# Design review: an antibody Fv against a helix-turn-helix regulator

The target, a helix-turn-helix transcriptional regulator from Pseudomonadota: MEIREVLALNLRNCRQAQELSQEELAHRAEIDRTYISSLERCVYAASIDVLDRLAHVLGVEAADLLRRPDPGAEPAPTSET

The starting Fv: VH: QVQLQESGPGLVKPSETLSLTCTVSGFTVSRSVWHWVRQAPGKGLEWLGVIVPGGVTHYNTPFTSRLTISVDTSKNQFSLKLSSVTAADTAVYYCARGSDDGLGHWGQGTLVTVSS VL: EIVLTQSPDFQSVTPKEKVTITCRASQSVSFFLHWYQQKPDQSPKLLIKHASELESGIPSRFSGSGSGTDFTLTINSLEAEDAATYYCQQSLKFPLTFGQGTKLEIK

Modelled complex:
Amino acid sequence: MEIREVLALNLRNCRQAQELSQEELAHRAEIDRTYISSLERCVYAASIDVLDRLAHVLGVEAADLLRRPDPGAEPAPTSET
Amino acid sequence: QVQLQESGPGLVKPSETLSLTCTVSGFTVSRSVWHWVRQAPGKGLEWLGVIVPGGVTHYNTPFTSRLTISVDTSKNQFSLKLSSVTAADTAVYYCARGSDDGLGHWGQGTLVTVSS
Amino acid sequence: EIVLTQSPDFQSVTPKEKVTITCRASQSVSFFLHWYQQKPDQSPKLLIKHASELESGIPSRFSGSGSGTDFTLTINSLEAEDAATYYCQQSLKFPLTFGQGTKLEIK
Repeated sequence: MEIREVLALNLRNCRQAQELSQEELAHRAEIDRTYISSLERCVYAASIDVLDRLAHVLGVEAADLLRRPDPGAEPAPTSET
Repeated sequence: QVQLQESGPGLVKPSETLSLTCTVSGFTVSRSVWHWVRQAPGKGLEWLGVIVPGGVTHYNTPFTSRLTISVDTSKNQFSLKLSSVTAADTAVYYCARGSDDGLGHWGQGTLVTVSS
Repeated sequence: EIVLTQSPDFQSVTPKEKVTITCRASQSVSFFLHWYQQKPDQSPKLLIKHASELESGIPSRFSGSGSGTDFTLTINSLEAEDAATYYCQQSLKFPLTFGQGTKLEIK
């Protein structure tokens, strides 16, 4: 699993666990919603600073957003849920 | 309302660096995704590159060695530098805002001519 | 690189006709295909995003359809002001790419 796919999976899971829409996350992070969508779709790279900002808003560490899933975890396809 | 305006010299000598600035109003430049797109006279649209929040860039393959896109947060601007220009770089240059939802905001465009 | 091929390159059209423009991608772009209108000496203007979503302020005579590799822009009843060049553009994979354009002129 590529690192952008790992970020996309963890970002989406953390956001959904807190019942935040992409727009609500974007508002709290002071980032354009379409960029959040692009990260969850694995198109665009993120800087360490942006990663840390998203982690802060989500109440996790930046390293948690880069944590690879255990083998057999749900695949990280497109942005559906 | 978000507005974008390109500025810079309209004439550049061959082998020199083309330098353009996009002034953004109605949105904070550090929060969004910004593109440069060009159009040679009578030709189609060519995507040059993008800069995203946090300063990461992606460049179109032919330009990876010549193109730099950067942000100046103090002036709410982003800019393009294209080194070693030739007549083939003569085009209208557009700045634009957008991401995977398409490019919804465009500047008016500025013609840059590369000529001796 | 994903190549977008539009058809036709040029079409002379009569007002009130239905006009169809196609865009074919060399590989799937899912729904990340957008349509732009460019009138002479103007900037491109986003018409349709995500294959079929009409951008705010765009007349309802414009519509888009398709997914994957085959996409269509339709102008249901052409107006004289719709004379322009139309571009498709994909946003799924870098580098971002445009189709070569389709020029519509009024007969």

The site had a polar side and a hydrophobic side. On the polar side, heavy CDR-H1 and CDR-H3 met target loop residues E30 and D32 and helical residues R33, T34, S37, S38 and R41. On the other, heavy V33, heavy CDR-H2 and light CDR-L3 covered a patch formed by target Y35, in the helix, and V43 and Y44, in the following loop.

All structures and binding outcomes here came from computation, not experiment. Numbering runs sequentially along each chain and follows no antibody scheme. Each mutant was built on and compared with the baseline, the best design up to that point.

## 1. Heavy H35V, V50Q and S99Y

Combining heavy H35V, V50Q and S99Y was disfavored by the calculation. Heavy S99, in CDR-H3, had hydrogen-bonded to target S38 and the T34 backbone, while heavy H35 and V50 only grazed target Y44. The mutant could not be placed reliably on the target. Tyrosine may have been too bulky for serine's place against the helix, but its effect was not isolated.

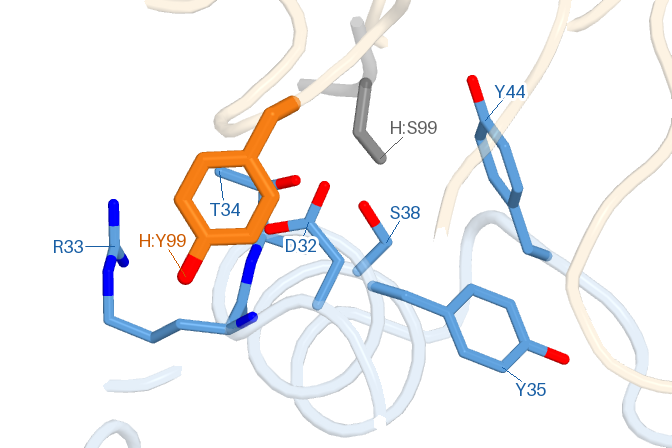
Heavy S99Y overlaid on the baseline pose near target T34, S38 and Y44, with the old side chain gray, the new one orange and the target residues blue. Throughout, dashed lines are the polar contacts of just the one model drawn; the text follows the consensus of the predictions, so the two can differ.

## 2. Heavy R31Y and V50I, light L96W

Heavy R31Y and V50I with light L96W gave a predicted loss. Heavy R31, in CDR-H1, had formed a salt bridge with target E30, which neutral tyrosine cannot do. The other two positions had only brushed target Y44. No dependable complex emerged to show which change mattered.

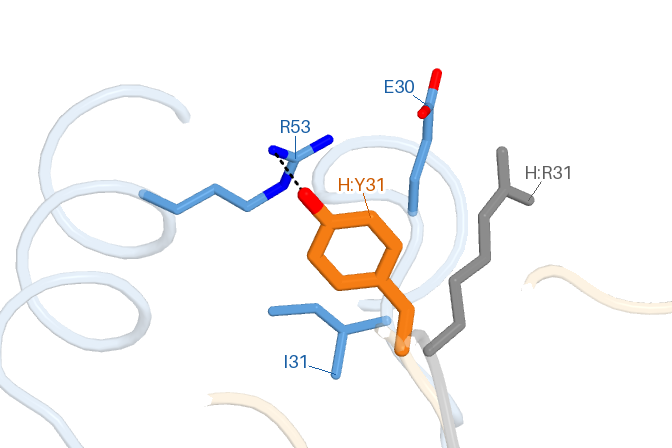
Heavy R31Y beside target E30, I31 and R53.

## 3. Heavy P53F

Heavy P53F, in CDR-H2, was expected to reduce affinity. The proline had rested against target Y35, and without it the binding mode became uncertain. Phenylalanine may have crowded that spot, or the loop may have needed proline's rigidity.

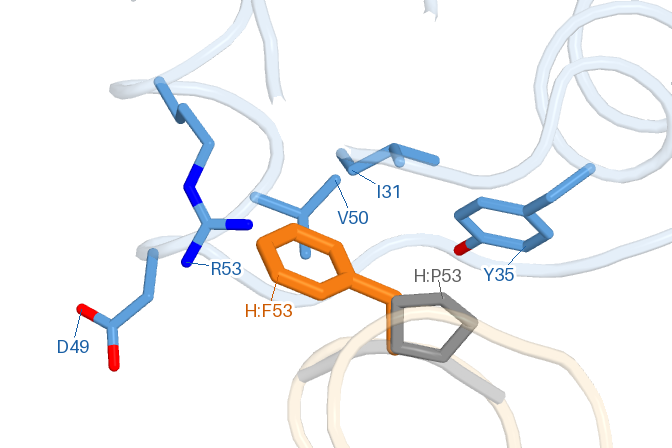
Heavy P53F overlaid on the baseline pose, among target I31, Y35 and V50.

## 4. Heavy G98Q

Heavy G98Q, in CDR-H3, left predicted affinity about the same. Where glycine had made no lasting contact, glutamine lay against target T34 and Y44 and hydrogen-bonded to the latter. Heavy P53 also reached target I31, and heavy H58 reached target Y44 and A45.

In exchange, heavy R31 lost its salt bridge to target E30, heavy S32 its packing against target D32, and heavy S99 its bond to the target T34 backbone. Gains and losses apparently cancelled, and the change was not kept.

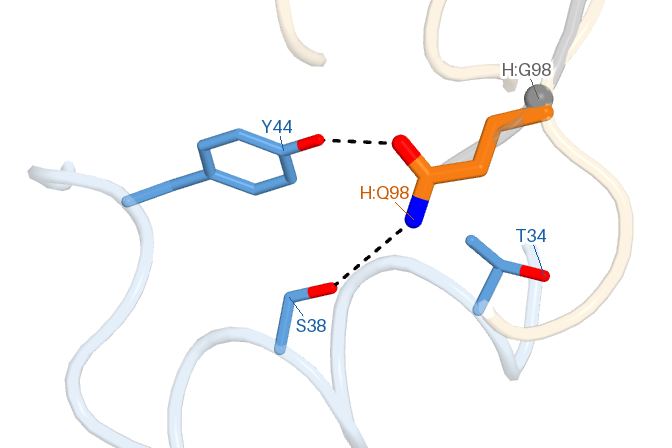
Heavy G98Q with target T34, S38 and Y44.

## 5. Heavy S99T, D100A and D101T

Together, heavy S99T, D100A and D101T were expected to hurt. This stretch of CDR-H3 had followed the target helix: the serine bonded to target T34 and S38, and the aspartates paired with target R41 and R33, respectively. The mutant found no convincing orientation, plausibly because two negative charges facing arginines had been removed at once.

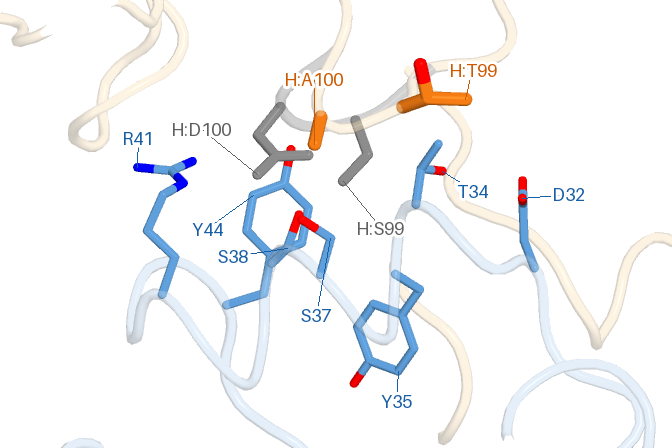
Heavy D100A and S99T overlaid on the baseline pose, by target T34, S37, S38 and R41.

## 6. Heavy V52W

Heavy V52W was a predicted loss. This CDR-H2 valine had touched both target Y35 and Y44, whereas the mutant yielded no trustworthy model of the complex. The space by the two rings probably suited a compact side chain better than an indole.

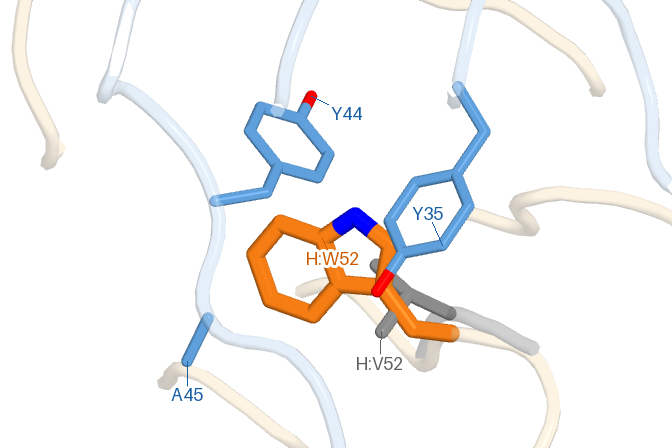
Heavy V52W overlaid on the baseline pose, next to target Y35, Y44 and A45.

## 7. Heavy D101E

Heavy D101E, in CDR-H3, was roughly neutral in the calculation. Glutamate preserved the salt bridge to target R33 and added contact with target T34. The position seemed to tolerate either length of acidic side chain, and the baseline kept its aspartate.

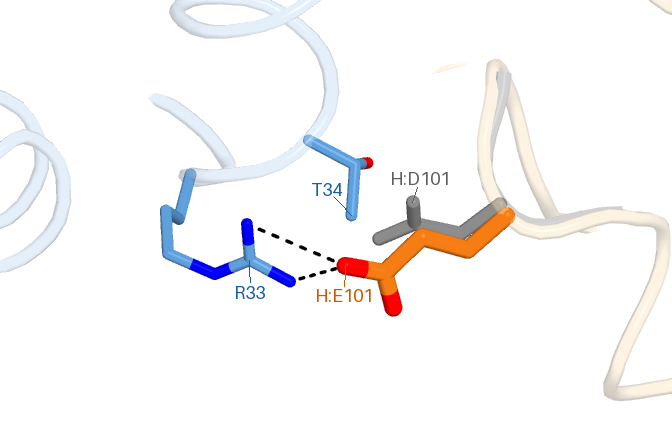
Heavy D101E with target R33 and T34.

## 8. Heavy R31Y

Made alone, heavy R31Y was disfavored by the calculation. The arginine had lain along target E30 and paired with its charge, while its backbone bonded to that of target D32. With tyrosine, the Fv had no reliable placement, perhaps for want of the charge pair. This change could therefore have accounted for mutant 2, though its companions there were not shown to be harmless.

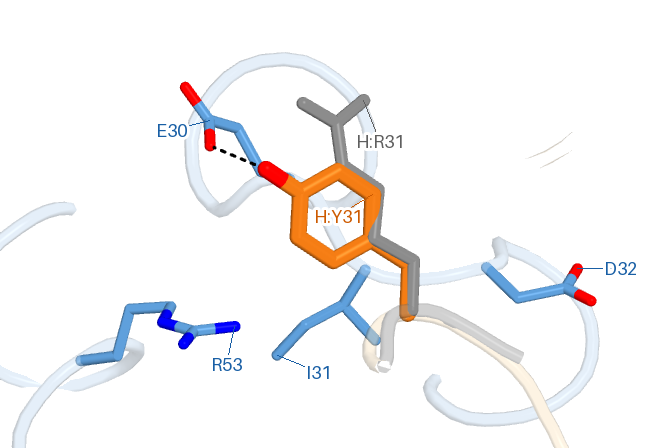
Heavy R31Y near target E30, I31, D32 and R53.

## 9. Heavy D100G

Heavy D100G was expected to lower affinity. The CDR-H3 aspartate had hydrogen-bonded to target S37, packed against S38 and R41, and formed a salt bridge with R41. Glycine offers no side chain for this work and can also loosen a loop. Either might explain why the modelled complex became uncertain.

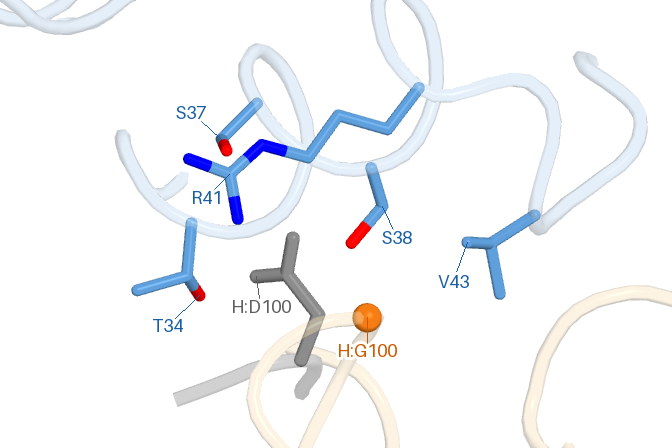
Heavy D100G with target S37, S38 and R41.

## 10. Heavy V52A and S99K, light S91T

The mutant carrying heavy V52A and S99K plus light S91T came out as a predicted loss. Alanine shortened the side chain that had met target Y35 and Y44, and lysine put a long cation where serine had bonded to target T34 and S38. Light S91 had scarcely reached target V43. No credible pose resulted, and although both heavy changes were suspects, neither was tested alone.

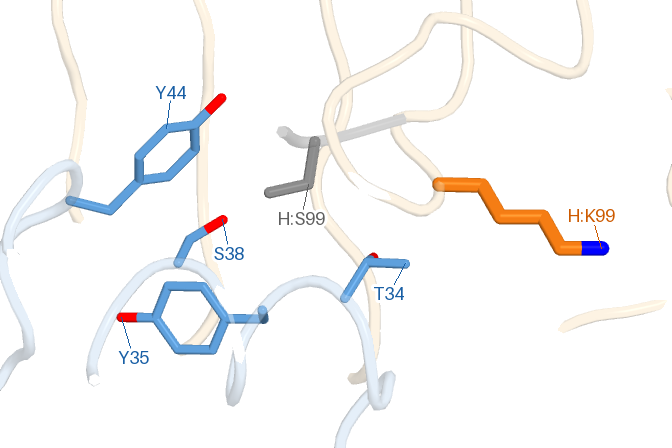
Heavy S99K overlaid on the baseline pose, near target T34, Y35, S38 and Y44.

## 11. Heavy S32Y and S99D, light L96T

Heavy S32Y and S99D, joined by light L96T, were expected to hurt binding. Both serines had made hydrogen bonds, heavy S32 to target D32 and heavy S99 to target T34 and S38, while light L96 sat at the edge of target Y44. Extra bulk or charge may have disturbed those polar contacts, but the mutant's structure was too uncertain to tell.

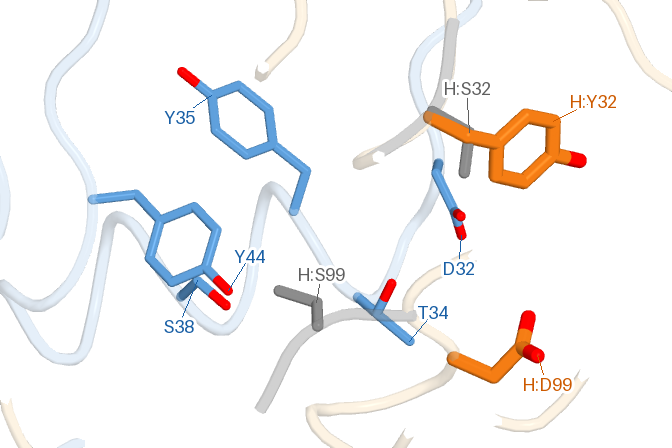
Heavy S99D and S32Y overlaid on the baseline pose, with target D32, T34 and S38.

## 12. Heavy D100A

By itself, heavy D100A was disfavored by the calculation. As with glycine, no well-defined complex was obtained. Since alanine does not loosen a backbone as glycine does, the likelier common cause was loss of the carboxylate facing target S37 and R41.

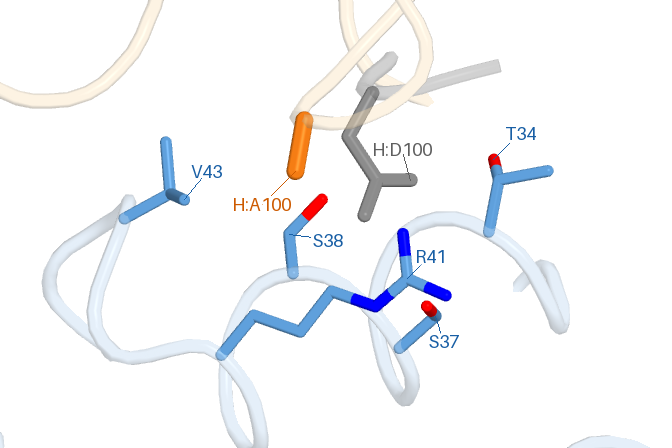
Heavy D100A beside target S37, S38 and R41.

## 13. Heavy V52L, H58T and D100A

Heavy V52L, H58T and D100A together were expected to reduce affinity. In CDR-H2, the valine had packed against target Y35 and Y44, and the histidine had skimmed target R4, Y44 and A45. The binding mode was again unresolved. Heavy D100A had done that unaided, so little could be learned about the other two changes. The starting Fv remained the baseline.

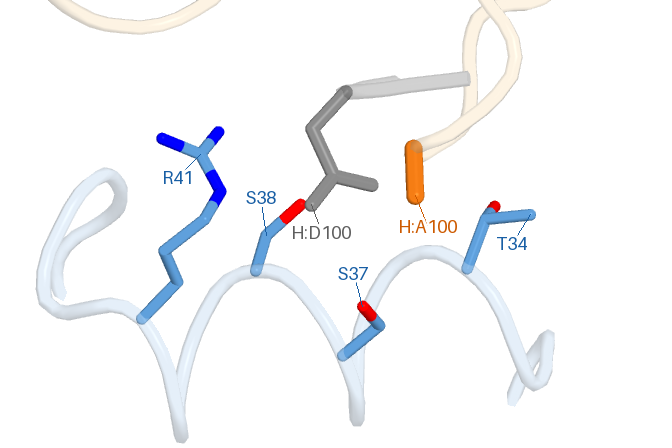
Heavy D100A overlaid on the baseline pose, along target T34, S37, S38 and R41.

## 14. Light F94L

Light F94L, in CDR-L3, produced a large predicted gain and became the baseline. Leucine contacted target V43 and Y44, just as phenylalanine had. The new contacts appeared on the other chain, where heavy H58 now settled against target Y44 and A45. The smaller side chain may have let this target loop seat more closely against the Fv while preserving hydrophobic contact.

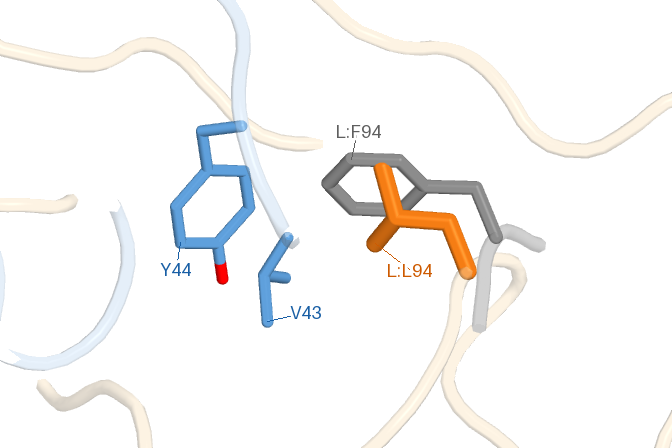
Light F94L with target V43 and Y44.

## 15. Heavy R31K and H58N, light S52D

Adding heavy R31K and H58N with light S52D brought a predicted loss, and the set was dropped. Lysine retained arginine's contacts with target E30 and D32, and light position 52, in CDR-L2, had no stable contact in either form. Asparagine, however, gave up heavy H58's packing against target Y44 and A45 and its hydrogen bond to the A45 backbone.

Heavy V56 also slipped off target A45, while heavy F27 picked up target D32. The contacts pointed to heavy H58N as the likeliest cause, though it was not isolated.

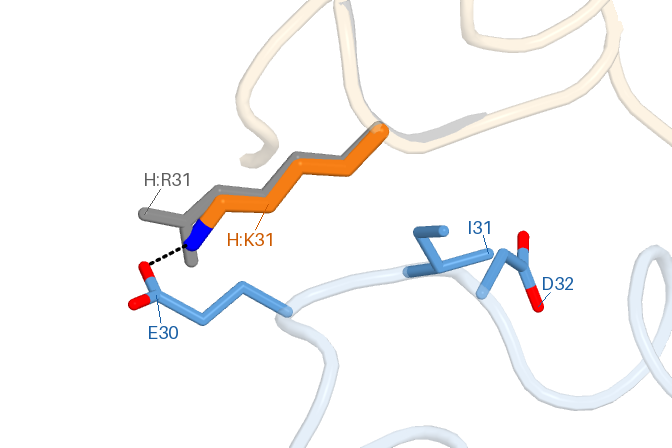
Heavy R31K near target E30, I31 and D32.

## 16. Light F31K, F32Y and L92N

Light F31K, F32Y and L92N were jointly favored by the calculation and carried forward. In CDR-L1, light K31 formed a salt bridge with E80 near the target's C-terminus, where phenylalanine had had no steady partner. Light Y32 kept the ring contact with target R41 and added a hydrogen bond to it. In CDR-L3, light N92 exchanged leucine's marginal contact with target V43 for another hydrogen bond to R41.

Polar groups seemed to suit these charged surroundings better than purely hydrophobic ones, but no single change could be credited.

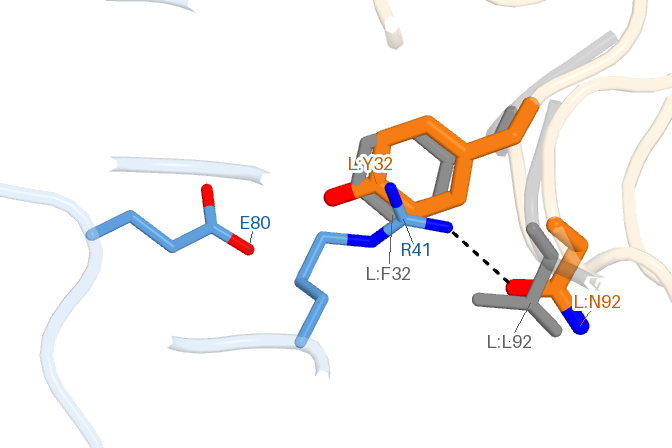
Light F32Y and L92N with target R41 and E80.

## 17. Heavy G54A

Heavy G54A, in CDR-H2, was expected to hurt and was not retained. Both residues made only glancing contact with target S47 and V50, and heavy D100 gained packing against target S37, so the contacts did not explain the result. The loop may have needed a backbone conformation more accessible to glycine.

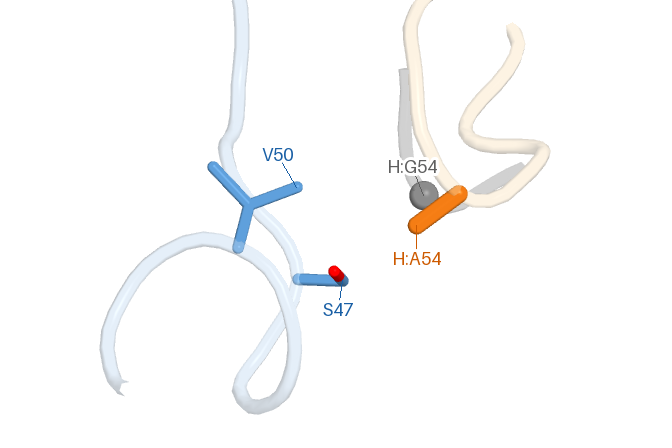
Heavy G54A beside target S47 and V50.

## 18. Light L96F

Light L96F, in CDR-L3, was expected to enhance affinity and joined the baseline. Leucine had hardly reached target Y44, whereas phenylalanine lay against both V43 and Y44. Heavy S99 gained a hydrogen bond to target Y44 as heavy V33 lost its packing there. The larger ring probably filled space that leucine had left open.

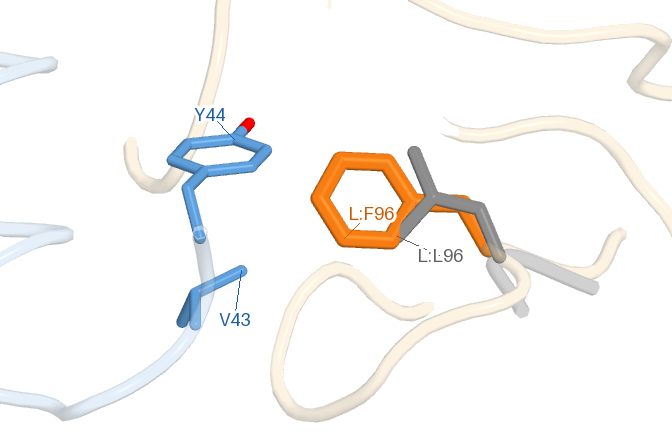
Light L96F with target V43 and Y44.

## The final design

Mutant 18 was the best design overall: VH: QVQLQESGPGLVKPSETLSLTCTVSGFTVSRSVWHWVRQAPGKGLEWLGVIVPGGVTHYNTPFTSRLTISVDTSKNQFSLKLSSVTAADTAVYYCARGSDDGLGHWGQGTLVTVSS VL: EIVLTQSPDFQSVTPKEKVTITCRASQSVSKYLHWYQQKPDQSPKLLIKHASELESGIPSRFSGSGSGTDFTLTINSLEAEDAATYYCQQSNKLPFTFGQGTKLEIK

It carried light F31K, F32Y, L92N, F94L and L96F, with the heavy chain unchanged. It represented a large predicted gain over the start, and its interface was modelled with confidence.

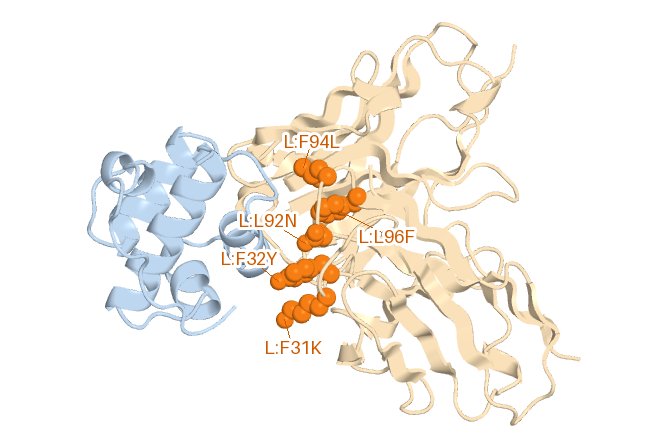
The whole final complex, with the target pale blue, the Fv pale orange and the side chains that differ from the start as orange spheres.

## What this target wants from a binder

On the polar side, the predictions favored complementary charges: heavy R31 opposite target E30, heavy R97 opposite D32, heavy D100 opposite R41, and either acid at heavy 101 opposite R33. Small hydrogen-bonding residues, heavy S32 and S99, completed this surface, although their replacements were tried only in combination. Target R41 was further surrounded by the ring of light Y32 and hydrogen bonds from light S91 and N92. The light K31 salt bridge and light Y32 hydrogen bond were absent from the final model, so they deserve less weight.

On the hydrophobic side, size appeared to matter position by position. Against target V43 and Y44, the calculation preferred leucine to phenylalanine at light 94 and the reverse at light 96. Compact heavy V33, V52 and P53 covered target Y35, and heavy H58 engaged target Y44 and A45.

The predictions argued against removing the acid at heavy 100, placing large aromatics at heavy 31, 52 or 53, and replacing heavy G54 even with alanine. Added contacts alone were not enough, as heavy G98Q and D101E showed. The favored binder kept the heavy chain's charge pairs and compact side chains, and used the light chain to offer polar partners to target R41 and a close hydrophobic fit to V43 and Y44.